Shaping a minibinder for a Nocardia DUF306 protein

A tryptophan on a loop marks one edge of this site, beside strands that mix leucine, isoleucine and threonine with charged residues. The target is a DUF306 domain-containing protein from Nocardia, possibly a single domain of it, and the binder has 79 residues and two main helices.

Target sequence: MGTMIHRVATGLGIAVLLTGCQSADHASVSPSPTTVASHPVDTTPVGATWNVPKAFLGQWKGDAVNGPAITMSIGAGKNSEEIATTSTVDRQSGNRCEHAQRVILVTETELTFSARLLGGAGCAADGATTIVDLRPDGALDYTAPAGPTGTITAVLRRTP

Starting binder: NPEATFDEEFRRQLRRNFRQFRELMRSFFEHRAAAAAAAGAEEPPLDEIEYRLLRKIRRQYRQFIELLLELYRQRRARQ

Folding the sequences together gives this model.
Amino acid sequence: MGTMIHRVATGLGIAVLLTGCQSADHASVSPSPTTVASHPVDTTPVGATWNVPKAFLGQWKGDAVNGPAITMSIGAGKNSEEIATTSTVDRQSGNRCEHAQRVILVTETELTFSARLLGGAGCAADGATTIVDLRPDGALDYTAPAGPTGTITAVLRRTP
Amino acid sequence: NPEATFDEEFRRQLRRNFRQFRELMRSFFEHRAAAAAAAGAEEPPLDEIEYRLLRKIRRQYRQFIELLLELYRQRRARQ
Repeated sequence: MGTMIHRVATGLGIAVLLTGCQSADHASVSPSPTTVASHPVDTTPVGATWNVPKAFLGQWKGDAVNGPAITMSIGAGKNSEEIATTSTVDRQSGNRCEHAQRVILVTETELTFSARLLGGAGCAADGATTIVDLRPDGALDYTAPAGPTGTITAVLRRTP
Repeated sequence: NPEATFDEEFRRQLRRNFRQFRELMRSFFEHRAAAAAAAGAEEPPLDEIEYRLLRKIRRQYRQFIELLLELYRQRRARQ
């Protein structure tokens, strides 16, 4: 059961590859070929986008099953920016958790965030992952850590 | 200079893809570390978020390799 994680973790020493991409001998390539114009559309990676789609923008609210009330604000922006905030109210402790959410992967139907704790006790730590999926009806499927352990899920609906 | 503009855009896409891959890896291992610390067990089972992160990591890695191959092919086509 743990073998898959070990193999994935040990196989990925990729930092060296990016260094090579910037030091290529571009000094010998100065012709102005017309062939460059034949590739403008196909260079975009499949599934990934850079700007947060409009369908995610706004204020969102929902309740986790047997869990906290959740509010989430998602603003315009691009990958790597803190474009969202989350607030949860834990019924057991009475405590509020607040996180800034930096988007680390953007697609047309899914955002993946890395959280930074702004305040609260018993909350998910810095670096915790939050995922929102755009539903066909326009609501969001929210998935996040419940705290140090456990996972909460909820449907978030846009508020006026 | 259209060729230089294409190369710069392509390198930007490559850097974006690698940054996203690196961020997903960091998130996966941070999530694993927190789960292990909280559980007191050394290797708890993967949860839903971790499985989703692994799928994203695999997809992003494949996309990264495809971008590298395209860059290499484009540079050879110009030689």

Every structure and binding effect here is computed rather than measured. Each mutant changes the binder and is compared with the incumbent, the best design so far.

How would binding shift with valine in place of Pro2 and glutamate in place of Leu14? In the first helix, Pro2 has no steady contact, while Leu14 rests on the target's Leu18. Binding would likely weaken, so the starting design stays. Neither new residue holds the target, and the binder's Gln20 leaves target Leu105. A charge probably suits a leucine partner poorly, though the two changes are not separated.

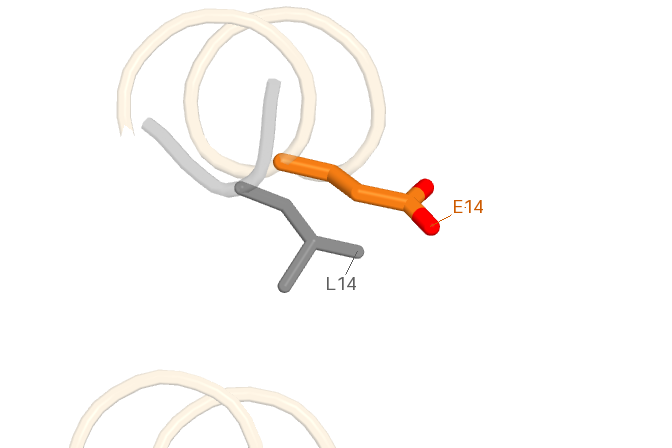
Glutamate in place of Leu14, with no target residue near enough to draw; close-ups show old side chains in gray, new ones in orange and the target in blue. Only one of the repeated predictions is pictured each time, with dashes for its possible hydrogen bonds; a bond that most other predictions lack is treated as absent in the text.

What does threonine in place of Glu30, a first-helix residue that grazes the target's Gly127, do to the bound state? It is predicted to be stabilised, and this mutant becomes the incumbent. Thr30 settles against Gly127, and the binder's His31 gains contact with target Ala128 and a hydrogen bond to the Thr129 backbone, although binder Ala38 leaves target Pro148. A short, uncharged side chain plausibly lets the helix approach more closely.

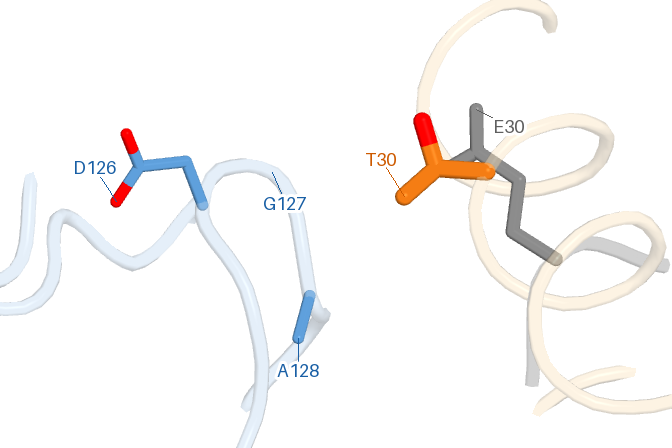
Threonine in place of Glu30, with target Asp126, Gly127 and Ala128.

Is binding enhanced by alanine in place of Ser27 and leucine in place of Phe29? Ser27 skims the target's Ile104, Gly127 and Thr129, and Phe29 has no regular partner. No, predicted binding is essentially unaltered, and neither change is kept. Ala27 still skims Ile104 and Thr129, Leu29 brushes target Ala9, and binder His31 leaves target Ala128. Such light contacts may count for little.

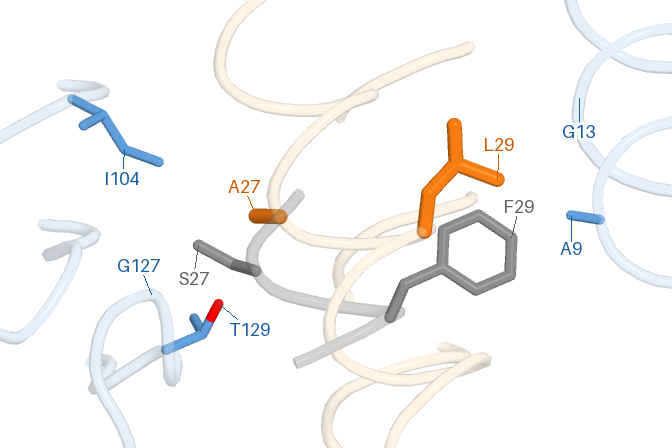
Alanine in place of Ser27 and leucine in place of Phe29, with target Ala9, Gly13, Ile104, Gly127 and Thr129.

What follows for target engagement from asparagine in place of Gln63, which lies against the target's Val46 from the second helix? Probably no change, so the incumbent stands. The shorter amide loses that contact while binder Phe29 finds target Ala9, suggesting that the Val46 contact is dispensable.

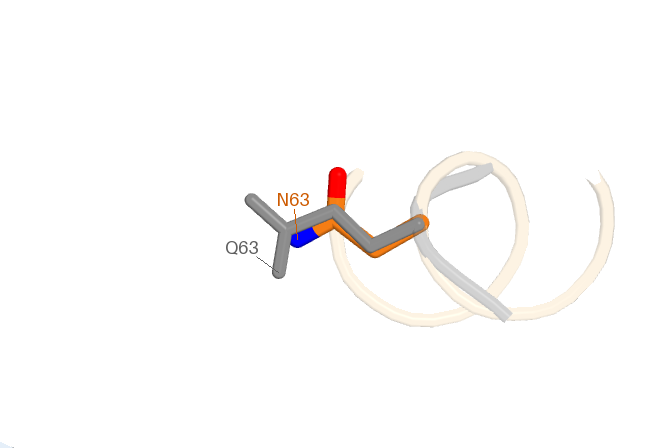
Asparagine in place of Gln63, with no target residue near enough to draw.

Would binding shift with alanine in place of Ser27 and aspartate in place of Glu70? Ser27 has its light contacts, and Glu70, in the second helix, just reaches the target's His39. It would probably not shift, and both changes are dropped. Asp70 falls out of contact, and the binder also loses the links from His31 to target Ala128 and from Arg52 to target Thr143, apparently at little cost.

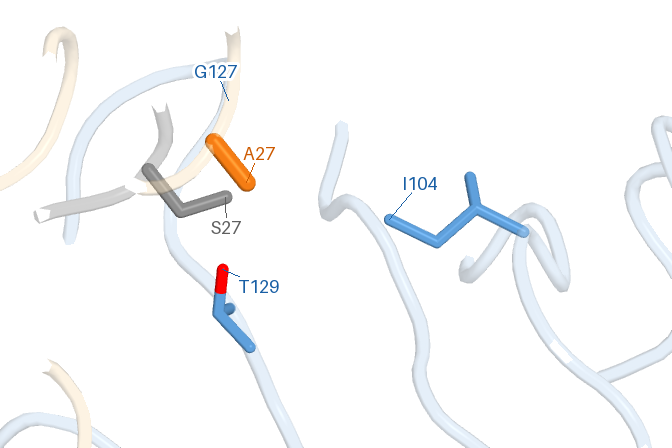
Alanine in place of Ser27, with target Ile104, Gly127 and Thr129.

How does the bound state respond to glutamine in place of Arg26, whose positive charge sits near the target's Arg102? It is computed to be unaltered, and the arginine stays. Gln26 has no steady partner, and binder Gln63 leaves target Val46. Any repulsion between the arginines may be too mild to matter.

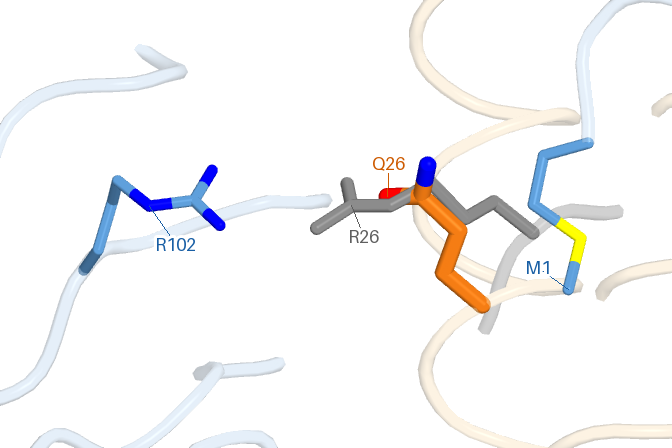
Glutamine in place of Arg26, with target Met1 and Arg102.

Does arginine in place of Glu48, a second-helix residue brushing the target's Thr143 and Thr153, enhance binding? No, the prediction is much the same, and the change is set aside. Arg48 brushes the same threonines, while binder Gln63 moves from target Val46 to Pro45. These neutral neighbours seem indifferent to the sign of the charge.

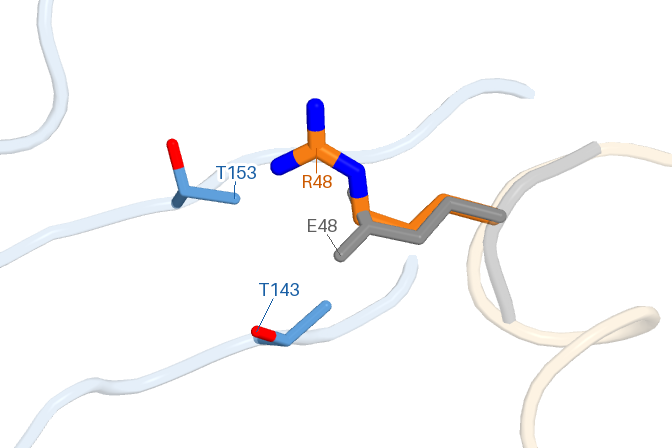
Arginine in place of Glu48, with target Thr143 and Thr153.

What would isoleucine in place of Leu24 and glutamate in place of Lys56 mean for engagement? Both old residues lean on the target's Leu105, and Lys56 also forms a salt bridge with its Glu110. Engagement is probably far weaker, and the mutant is discarded. No reliable bound arrangement emerges. Turning a salt bridge into two facing acids is a likely cause, but isoleucine's different branching could contribute.

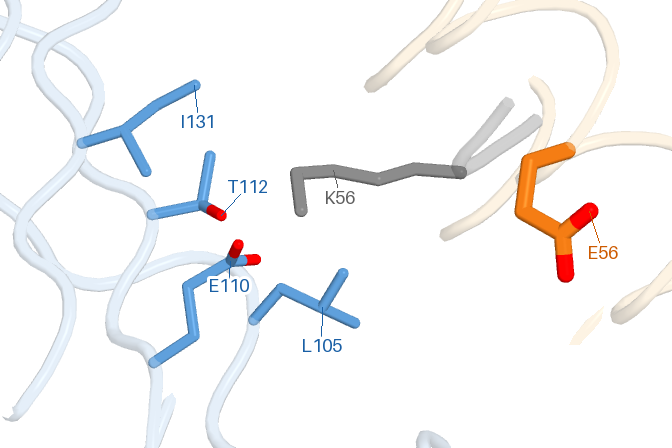
Glutamate in place of Lys56, overlaid on the incumbent's pose, with target Leu105, Glu110, Thr112 and Ile131.

How would binding move with glutamine in place of Leu53 and methionine in place of Gln63? The old residues touch the target's Thr129 and Val46, respectively. It would likely weaken sharply, leaving the incumbent in place. Both contacts persist and Met63 adds target Pro45, but binder His31 and Arg52 lose their links to target Ala128 and Thr143. New contacts appear elsewhere too, so contacts alone do not explain the drop.

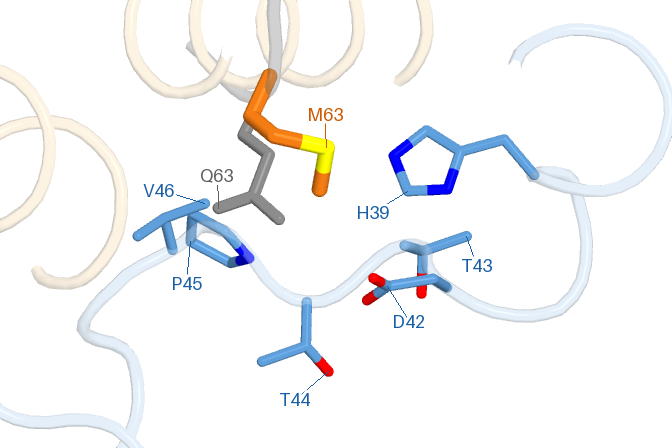
Methionine in place of Gln63, with target His39 and Asp42 through Val46.

How is the bound state affected by aspartate in place of Glu43 and methionine in place of Arg52? Glu43 sits in a loop without a steady partner; Arg52 forms salt bridges with the target's Glu110 and Asp133, lies on Ile131 and hydrogen-bonds to Thr143. The modelled complex is stabilised, and both changes pass into the incumbent. Asp43 remains free, and Met52 lies on Ile131 and Thr143. The binder's Lys56 now reaches Ile131, its Arg59 pairs with Glu110 and its Gln60 meets Leu105. Methionine may suit this partly nonpolar patch while Arg59 takes over a charge pairing, though neither change is tested alone.

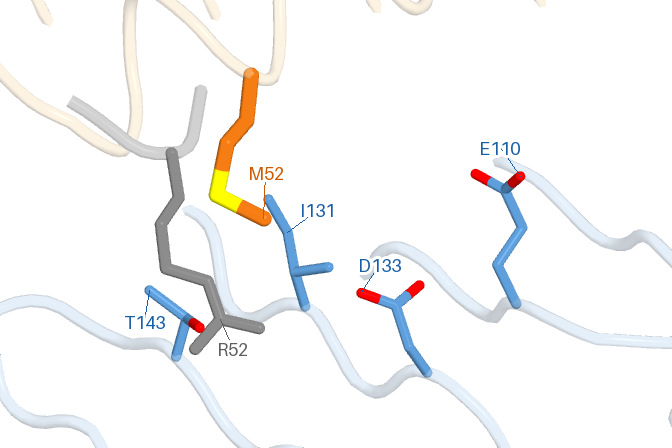
Methionine in place of Arg52, with target Glu110, Ile131, Asp133 and Thr143.

Is binding improved by aspartate in place of Glu23, which forms a salt bridge with the target's Arg102 and rests on Ile104? No, predicted binding is greatly diminished, so the glutamate stays. Asp23 keeps Ile104 but loses the bridge, and the binder adopts a different pose. An acid held closer to the helix may sit awkwardly beside that nonpolar residue.

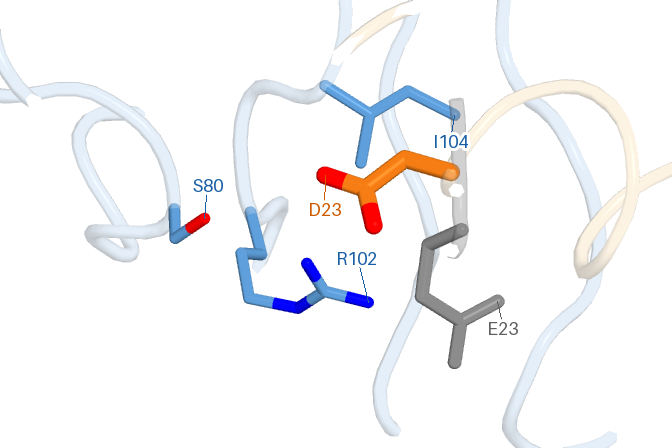
Aspartate in place of Glu23, with target Ser80, Arg102 and Ile104.

What happens to engagement with serine in place of Thr30 and alanine in place of Ile49? Thr30 touches the target's Gly127, and Ile49 nestles among its Thr129, Thr143, Ala144, Pro145 and Thr151. Engagement is probably much weaker, and neither change survives. The binder cannot be placed with confidence. Alanine presumably leaves the isoleucine's hollow unfilled, though the loss of threonine's methyl group may also matter.

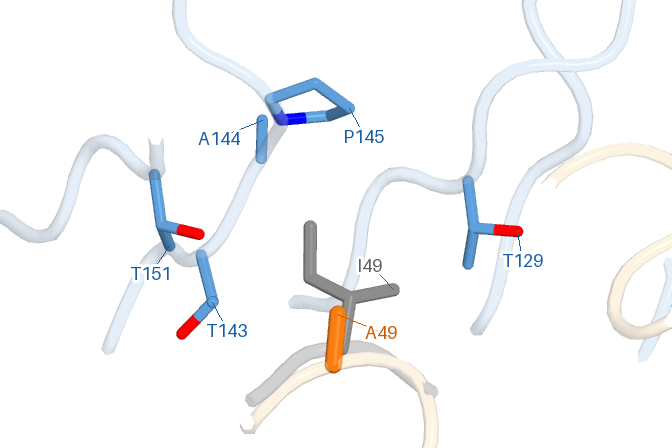
Alanine in place of Ile49, overlaid on the incumbent's pose, with target Thr129, Thr143, Ala144, Pro145 and Thr151.

Would binding shift with threonine in place of Arg73, which has no steady contact late in the second helix? It would probably stay level, and the incumbent remains. Thr73 finds no partner either, as expected away from the interface.

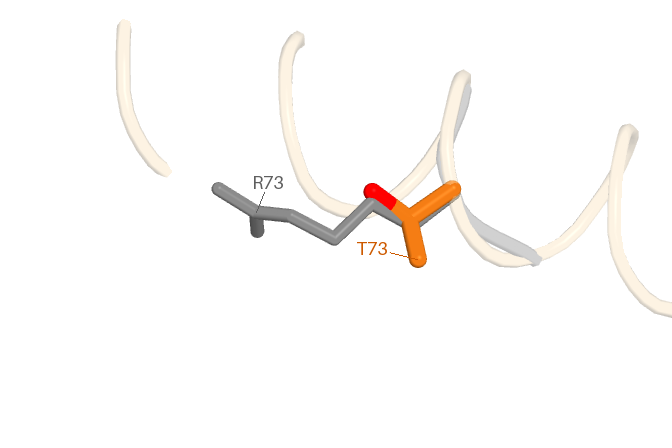
Threonine in place of Arg73, with no target residue near enough to draw.

What is the impact on the bound state of methionine in place of Leu53 and glutamine in place of Arg62? Leu53 lies on the target's Thr129, while Arg62 has no regular contact. The complex is predicted to be strongly destabilised, and both are dropped. Met53 still touches Thr129 and binder Ser27 gains a hydrogen bond to it, but binder His31 loses its whole hold on that residue. Leucine's shape may help seat the helices here, although both of its replacements come with a second change.

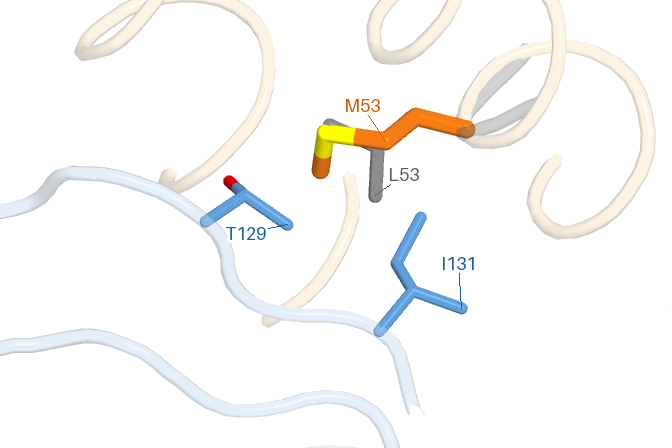
Methionine in place of Leu53, with target Thr129 and Ile131.

Is binding enhanced by glycine in place of Glu23 and alanine in place of Arg58? Glu23 engages the target's Arg102 and Ile104; Arg58 has no steady partner. No, computed binding is essentially unaltered, so neither is adopted. Gly23 only grazes Ile104, while the binder's Gln20 gains target Asn79 and a hydrogen bond to the Val106 backbone, and its Leu24 gains target Thr112. These gains may compensate, and losing the salt bridge seems insufficient to explain the aspartate result.

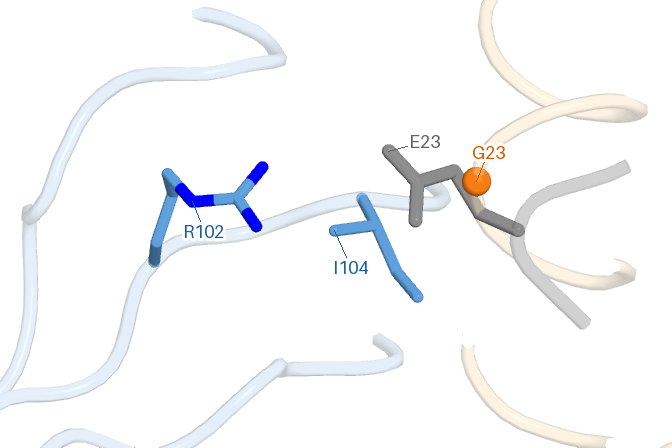
Glycine in place of Glu23, with target Arg102 and Ile104.

What should arginine in place of Gln20 and aspartate in place of Glu23 do to engagement? Gln20 lies against the target's Trp50 and Leu105, and Glu23 against Arg102 and Ile104. Engagement is probably far weaker, and the incumbent holds. No dependable pose is found. Asp23 alone already gives a large predicted loss, so the arginine's share is unknown.

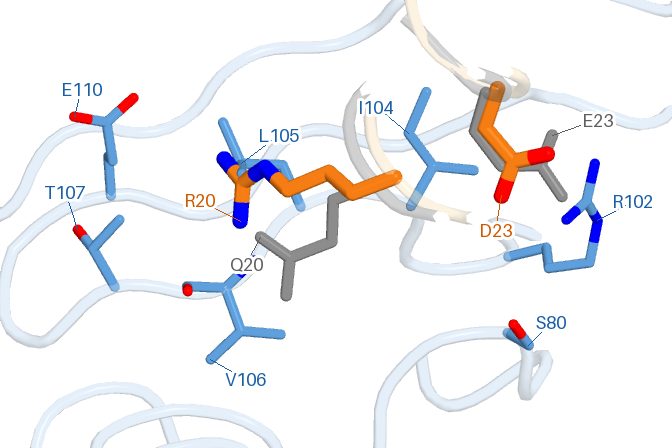
Arginine in place of Gln20 and aspartate in place of Glu23, overlaid on the incumbent's pose, with target residues including Arg102, Ile104 and Leu105.

How would binding shift with arginine in place of Glu8 and alanine in place of Ser27? Glu8 has no steady contact, and Ser27 skims the target's Ile104 and Thr129. It would probably strengthen, and both changes join the incumbent. The pose adjusts, but each position keeps its former contacts or lack of them, leaving the gain unexplained. Ala27 brought no benefit in its earlier pairings, and neither change can be credited alone.

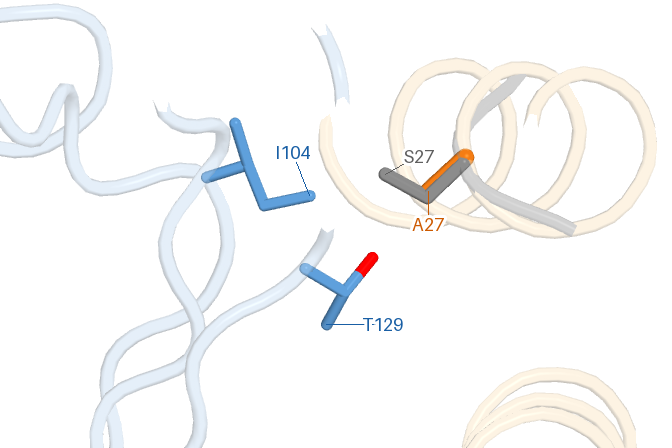
Alanine in place of Ser27, with target Ile104 and Thr129.

How does the bound state fare with lysine in place of Gln13 and histidine in place of Lys56? Gln13 rests on the target's Pro45; Lys56 lies on its Leu105 and Ile131 and pairs with Glu110. It is predicted to be greatly destabilised, and the mutant is rejected. Lys13 merely brushes target Val41, Asp42 and Thr43. His56 keeps Leu105 but trades the salt bridge for a hydrogen bond, and binder Thr30, Met52 and Arg59 each lose a contact. Shorter, mostly neutral histidine probably serves Glu110 less well, though Lys13 may share the cost.

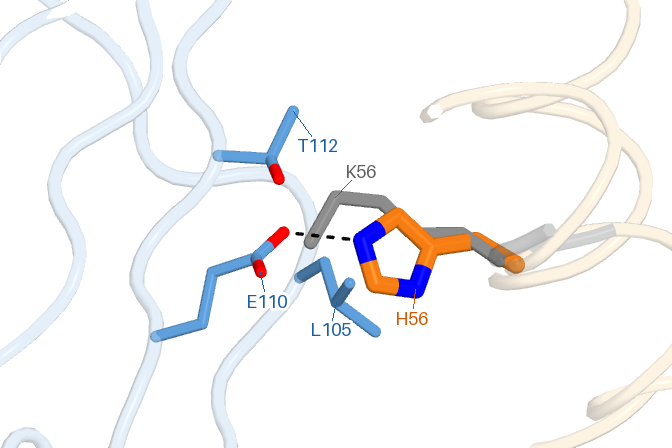
Histidine in place of Lys56, with target Leu105, Glu110 and Thr112.

The best design overall carries Arg8, Ala27, Thr30, Asp43 and Met52. It is predicted to bind far better than the start, with a confidently modelled interface.

Final binder: NPEATFDREFRRQLRRNFRQFRELMRAFFTHRAAAAAAAGAEDPPLDEIEYMLLRKIRRQYRQFIELLLELYRQRRARQ

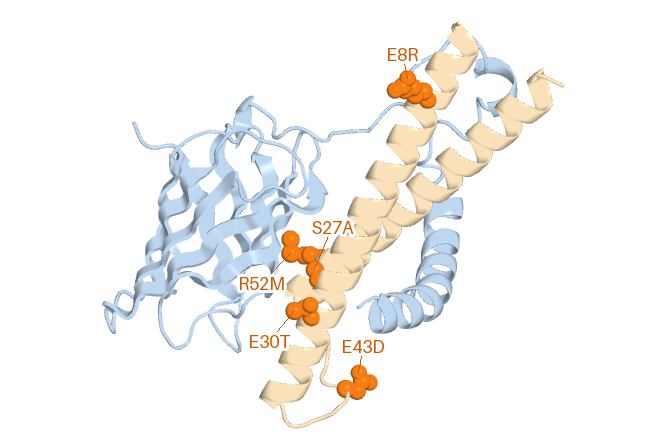
The whole final complex, with the target pale blue, the binder pale orange and side chains that differ from the start as orange spheres.

The predictions favor nonpolar side chains along the second helix: Ile49 in the hollow around target Pro145, Met52 on Ile131 and Thr143, and Leu53 on Thr129. Beside them, long positive side chains at binder positions 56 and 59 meet target Glu110. On the first helix, compact Thr30 fits against target Gly127, His31 hydrogen-bonds to Thr129, and Gln20 and Leu24 cover Leu105. The binder's Arg16, Arg19 and Gln20 lie against target Trp50, and its Glu23 pairs with target Arg102, though glycine is tolerated there in one pairing.

The clearest thing to avoid is aspartate at binder position 23. Mutants with two changes also caution against shrinking Ile49, replacing Leu53 or removing the positive charge of Lys56. Binder positions 26, 48 and 73 appear more forgiving.